Shaping a nanobody for a deaminase-reductase domain

The site poses a mixed chemical problem: leucines and aromatic rings that favor burial lie among acidic loops whose charges and backbone need water or polar partners. The target is a bifunctional deaminase-reductase C-terminal domain-containing protein from Bacillota. All structures and binding outcomes here are computed, and none comes from an assay.

Target: MEECIVDTQRSVVFYGAITVDGYLARENHSLDWLFGTEGEDESSYPEFSKTIDTQIMGRETYEQVLLLSPEGLPDDGMKHYVFSRTRNNDPEAPVEFVQGDIPAFVRKLKTEPGKKIWVVGGGKILRPLLEAELIDEFVIQLAPALIGRGIPLFLPGDYDSRLELIDVRRFGQFAEVVYRLK

Starting nanobody: QVQLQESGGGLVQAGGSLRLSCTVSGRTSSINIMGWFRQAAGKGREFVAAMFMGSDVSYHTDSVKGRFTISKDSAKNTMYLQMNSLKPEDTAVYYCAHRDFYGYSGSASGASNWGQGTQVTVSS

Numbering is sequential along each chain, not an antibody scheme. Swaps are always in the binder, and the starting design is the first lead.

The M34Y/Y102L/S109I mutant is predicted to associate about as readily as the current lead, which stays. Binder position 34 loses a marginal contact, Leu102 packs on target Trp118 instead of Tyr45, and Ile109 reaches target Leu34. The pose shifts, and hydrophobic gains and losses may cancel.

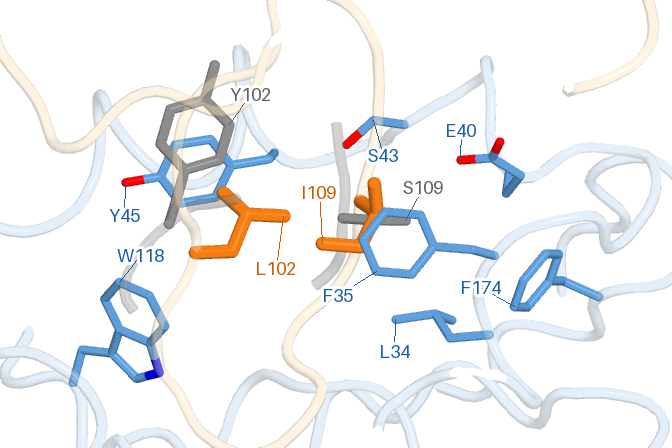
S109I and Y102L near target Leu34, Tyr45 and Trp118, with old side chains gray, new ones orange and target residues blue. In every panel, a dashed line is a polar contact in that particular model; the text goes by what most predictions agree on, which may be fewer bonds.

I33F/A50P/G54A leaves the predicted hold on the target far looser. In the lead, binder Ile33 and Ala50 both pack on target Phe35, while Gly54 grazes the target's Leu68 to Pro70. The mutant has no reliable pose, so crowding around Phe35 is only a guess.

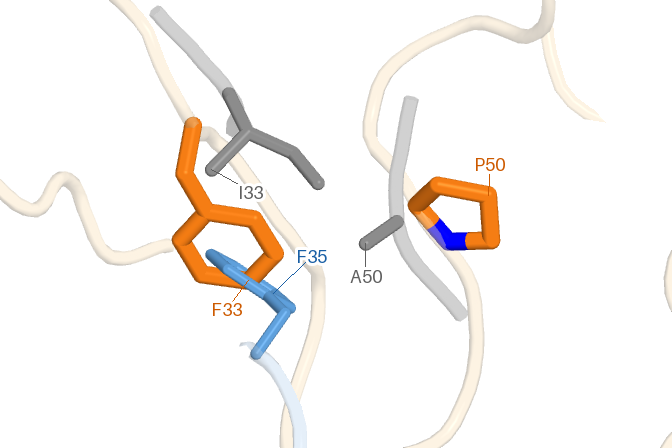
I33F and A50P overlaid on the earlier pose, beside target Phe35.

Against the target, I33L/A50K/S55H makes for a much worse predicted binder. The same two partners of target Phe35 change, as does binder Ser55, which lay against target Leu68 and Pro70. No dependable pose emerges, though burying a lysine could be costly.

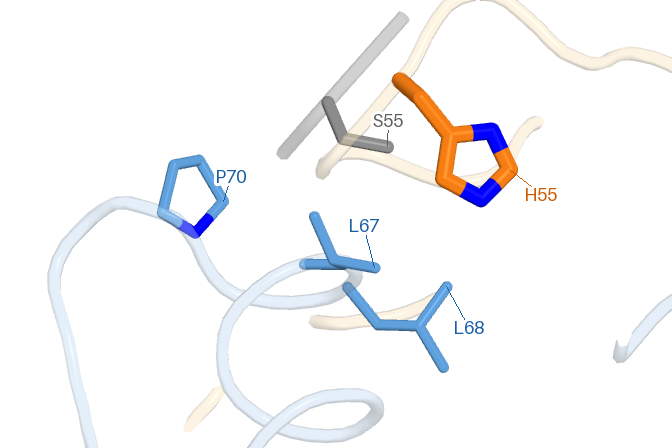
S55H near target Leu67, Leu68 and Pro70.

The G54A/Y59P/S109E combination reduces predicted affinity. Ala54 remains peripheral, Glu109 packs on target Ser43, and Pro59 gives up the tyrosine's contact with target Ser30, which binder His60 now touches. Losing the ring or adding charge near an acidic loop might be responsible.

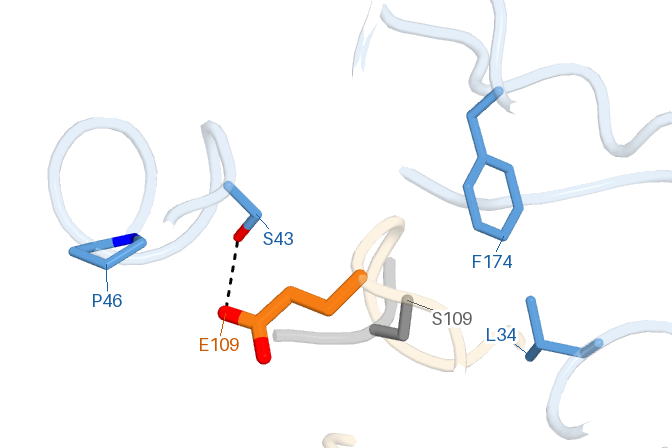
S109E with target Leu34, Ser43, Pro46 and Phe174.

With S55D/A111P, the modelled hold tightens, and this mutant becomes the current lead. Asp55 keeps target Leu68 but leaves Pro70, and Pro111 packs on target Asp41 as alanine did. The pose shifts: binder Asn32 gains a hydrogen bond to target Ser69, and binder Phe37 moves from target Phe35 to Glu40 and Asp41. The benefit may lie in this reseating, with neither swap isolated.

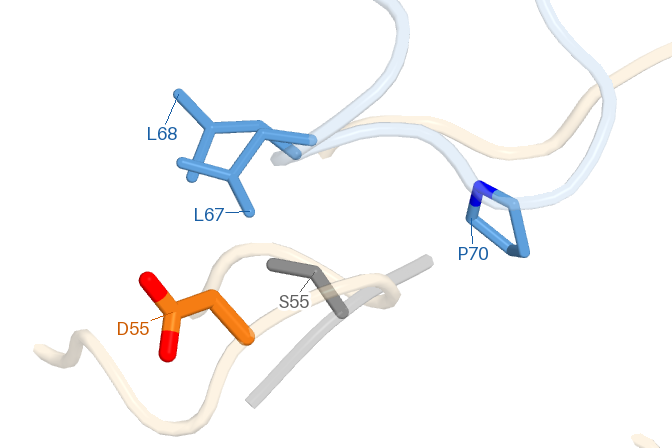
S55D beside target Leu67, Leu68 and Pro70.

The S30G/N32Y/S105A mutant is predicted to bind more avidly than the current lead, and replaces it. Gly30 bonds backbone to backbone with target Gly72. Tyr32 trades the bond to target Ser69 for one to the backbone of target His29, and packs on target Leu31 and Leu68. Ala105 keeps target Phe14, adds Gly16, and exchanges a hydrogen bond to target Val120 for a backbone bond with Ala17. Binder Arg27 and Thr28 also gain contacts. Added burial and backbone pairing plausibly share the credit.

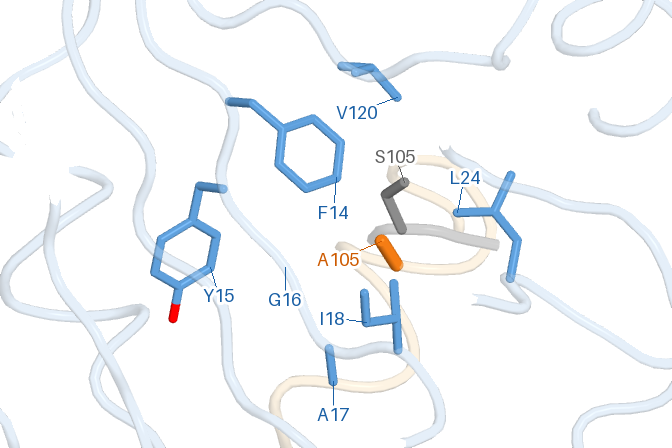
S105A among target Phe14, Gly16, Ala17 and Val120.

The I33L/F101Y/Y102Q mutant is predicted to associate far less readily than the current lead. Leu33 still meets target Phe35, and Tyr101 bonds to target Gln55 but leaves Leu68. Gln102 keeps none of the tyrosine's packing on target Tyr45, Gln55, Pro74 and Trp118, perhaps the heaviest loss.

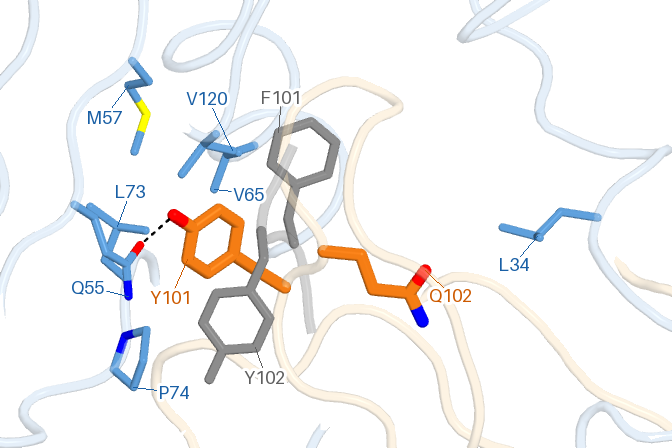
F101Y and Y102Q near target Gln55, Val65, Leu73 and Pro74.

Y102N/G106M leaves the computed hold much looser. Of the tyrosine's partners, Asn102 retains only target Trp118. Met106, replacing a glycine with little contact, reaches target Leu31 and bonds to the Ala17 backbone. These gains apparently cannot offset a small amide replacing a broad hydrophobic ring, or methionine brings its own strain.

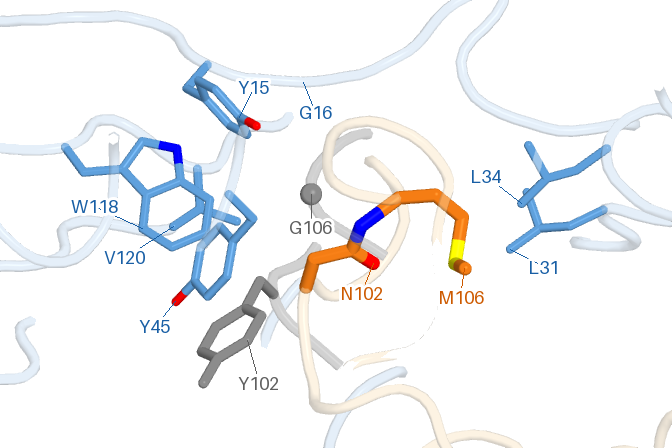
Y102N and G106M near target Leu31, Tyr45 and Trp118.

S29G/G30S makes for a far worse binder in the prediction. Gly29 lacks the serine's hydrogen bonds to the backbone of target Leu73 and Asp75, and binder Ser30 touches target Pro74 instead of pairing with Gly72. Binder Arg27 and Thr28 lose contacts too, suggesting that this stretch of CDR1 works as a unit.

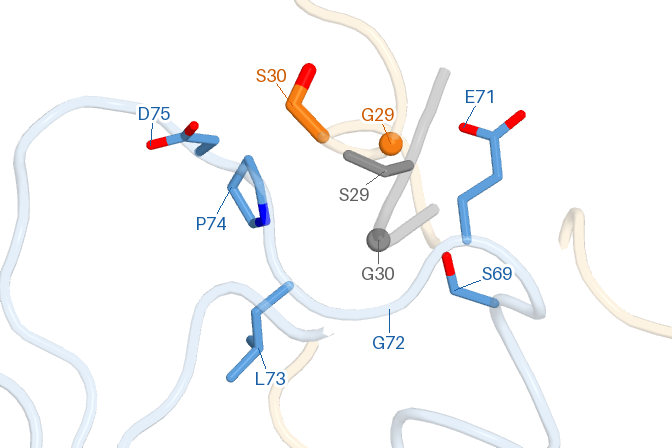
S29G and G30S along the target's Ser69 to Asp75.

Y59R/G106L/S109G sharply reduces predicted affinity. In the lead, binder Tyr59 covers target Asp32 and Phe35, Gly106 sits near target Gly16, and Ser109 packs on target Tyr15 and bonds to Ser43 through its backbone. Without a trustworthy mutant pose, the cause stays open.

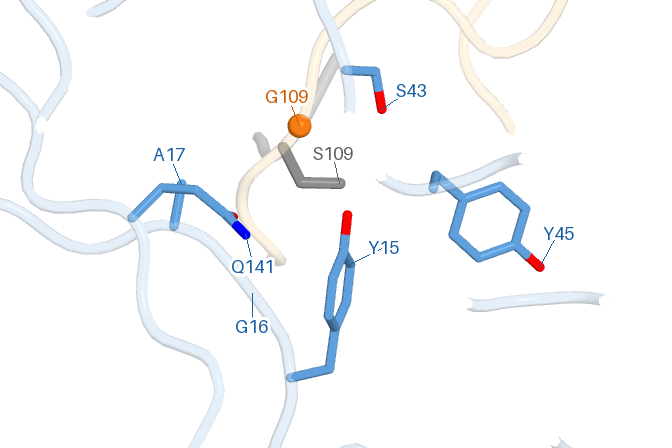
S109G overlaid on the earlier pose, near target Tyr15, Ser43 and Tyr45.

With S29N/S109Y, the predicted hold loosens. Asn29 keeps the bond to target Asp75 but not Leu73. Tyr109 packs on target Tyr45, abandoning Tyr15 and Ser43. Although binder Tyr102 gains a bond to target Asp76, the compact serines seem to fit this pose better.

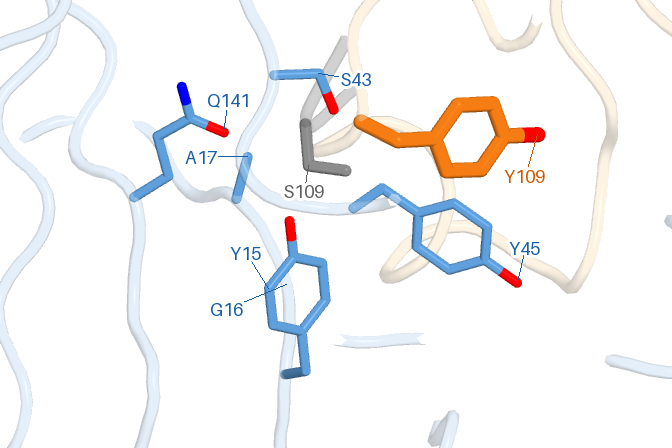
S109Y near target Tyr15, Ser43 and Tyr45.

The Y59S/F101M mutant is expected to bind far less avidly than the current lead. It removes two rings, one from target Asp32 and Phe35, the other from target Val65 and Leu68. Lost packing is a reasonable suspicion, but the pose is too uncertain to confirm it.

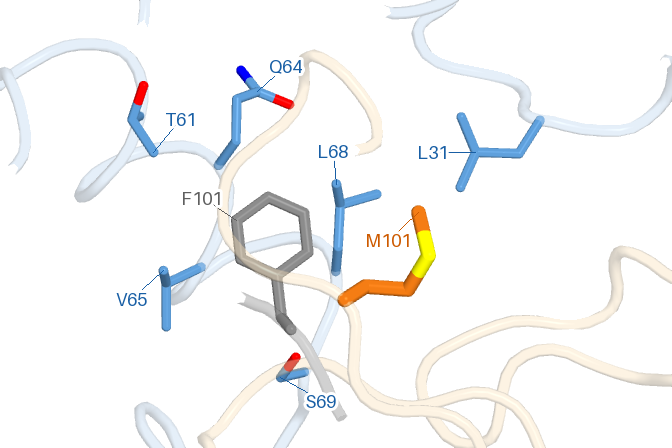
F101M overlaid on the earlier pose, near target Val65 and Leu68.

The F101L/S107A mutant is expected to associate much less readily than the current lead. Again no credible pose appears. Binder Ser107 only brushed target Leu31, so suspicion falls on losing Phe101, whose flat ring may suit target Val65 and Leu68 better than an aliphatic chain.

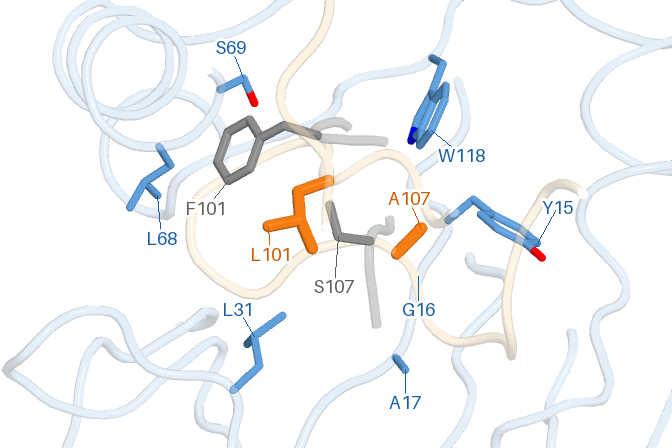
S107A and F101L overlaid on the earlier pose, near target Leu31, Leu68 and Trp118.

F52D/G106S leaves the modelled hold far looser. Binder Phe52 packed on target Leu31 and Phe35, whereas Asp52 merely skims target Leu68. Ser106 touches target Trp118, and binder Thr28 loses its bond to target Glu71. A carboxylate is probably a poor substitute on this greasy patch.

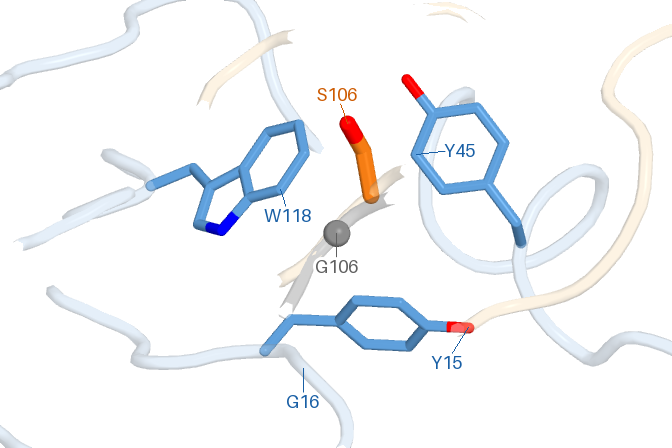
G106S near target Tyr15, Gly16, Tyr45 and Trp118.

T28H/S29T makes for a much worse predicted binder. The hydrogen bonds from these positions to target Glu71, Leu73 and Asp75 vanish, and both new residues only graze target Pro74. Binder Gly30 also releases target Gly72. Threonine keeps a hydroxyl, so the loop seems to depend on exact geometry.

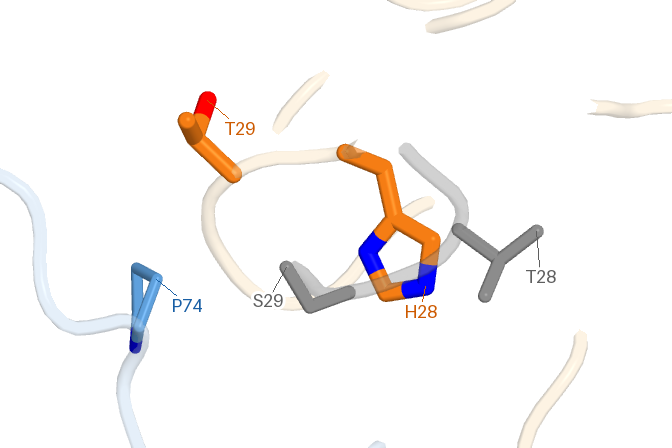
T28H and S29T beside target Pro74, with the old binder overlaid on the new pose.

The best design carries S30G/N32Y/S55D/S105A/A111P. It is predicted to bind far better than the start, with moderate confidence in its interface.

Final nanobody: QVQLQESGGGLVQAGGSLRLSCTVSGRTSGIYIMGWFRQAAGKGREFVAAMFMGDDVSYHTDSVKGRFTISKDSAKNTMYLQMNSLKPEDTAVYYCAHRDFYGYAGSASGPSNWGQGTQVTVSS

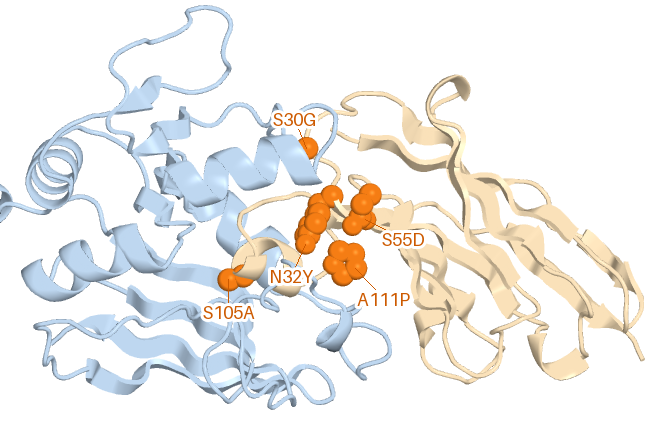
The final complex, with the target pale blue, the binder pale orange and side chains that differ from the start as orange spheres.

The predictions favor hydrophobic cover joined to precise hydrogen bonding, though no swap was tried alone. Binder Ile33, Phe47, Ala50, Phe52 and Tyr59 surround target Phe35. Rings at binder Tyr32, Phe101 and Tyr104 meet target Leu68, while Tyr102 spans target Tyr45 and Trp118. The target's Glu71 to Asp75 loop suits binder Thr28, Ser29 and Gly30, small residues that bond closely. Binder Ala105 pairs with the backbone of target Ala17, and binder Arg99 and Arg45 form salt bridges with target Glu40 and Asp41, respectively.

The predictions argue against disturbing that CDR1 stretch, placing charge around target Phe35, or replacing binder Tyr59, Phe101 or Gly106. They also disfavor amides at binder position 102, although leucine was tolerated there in one early combination.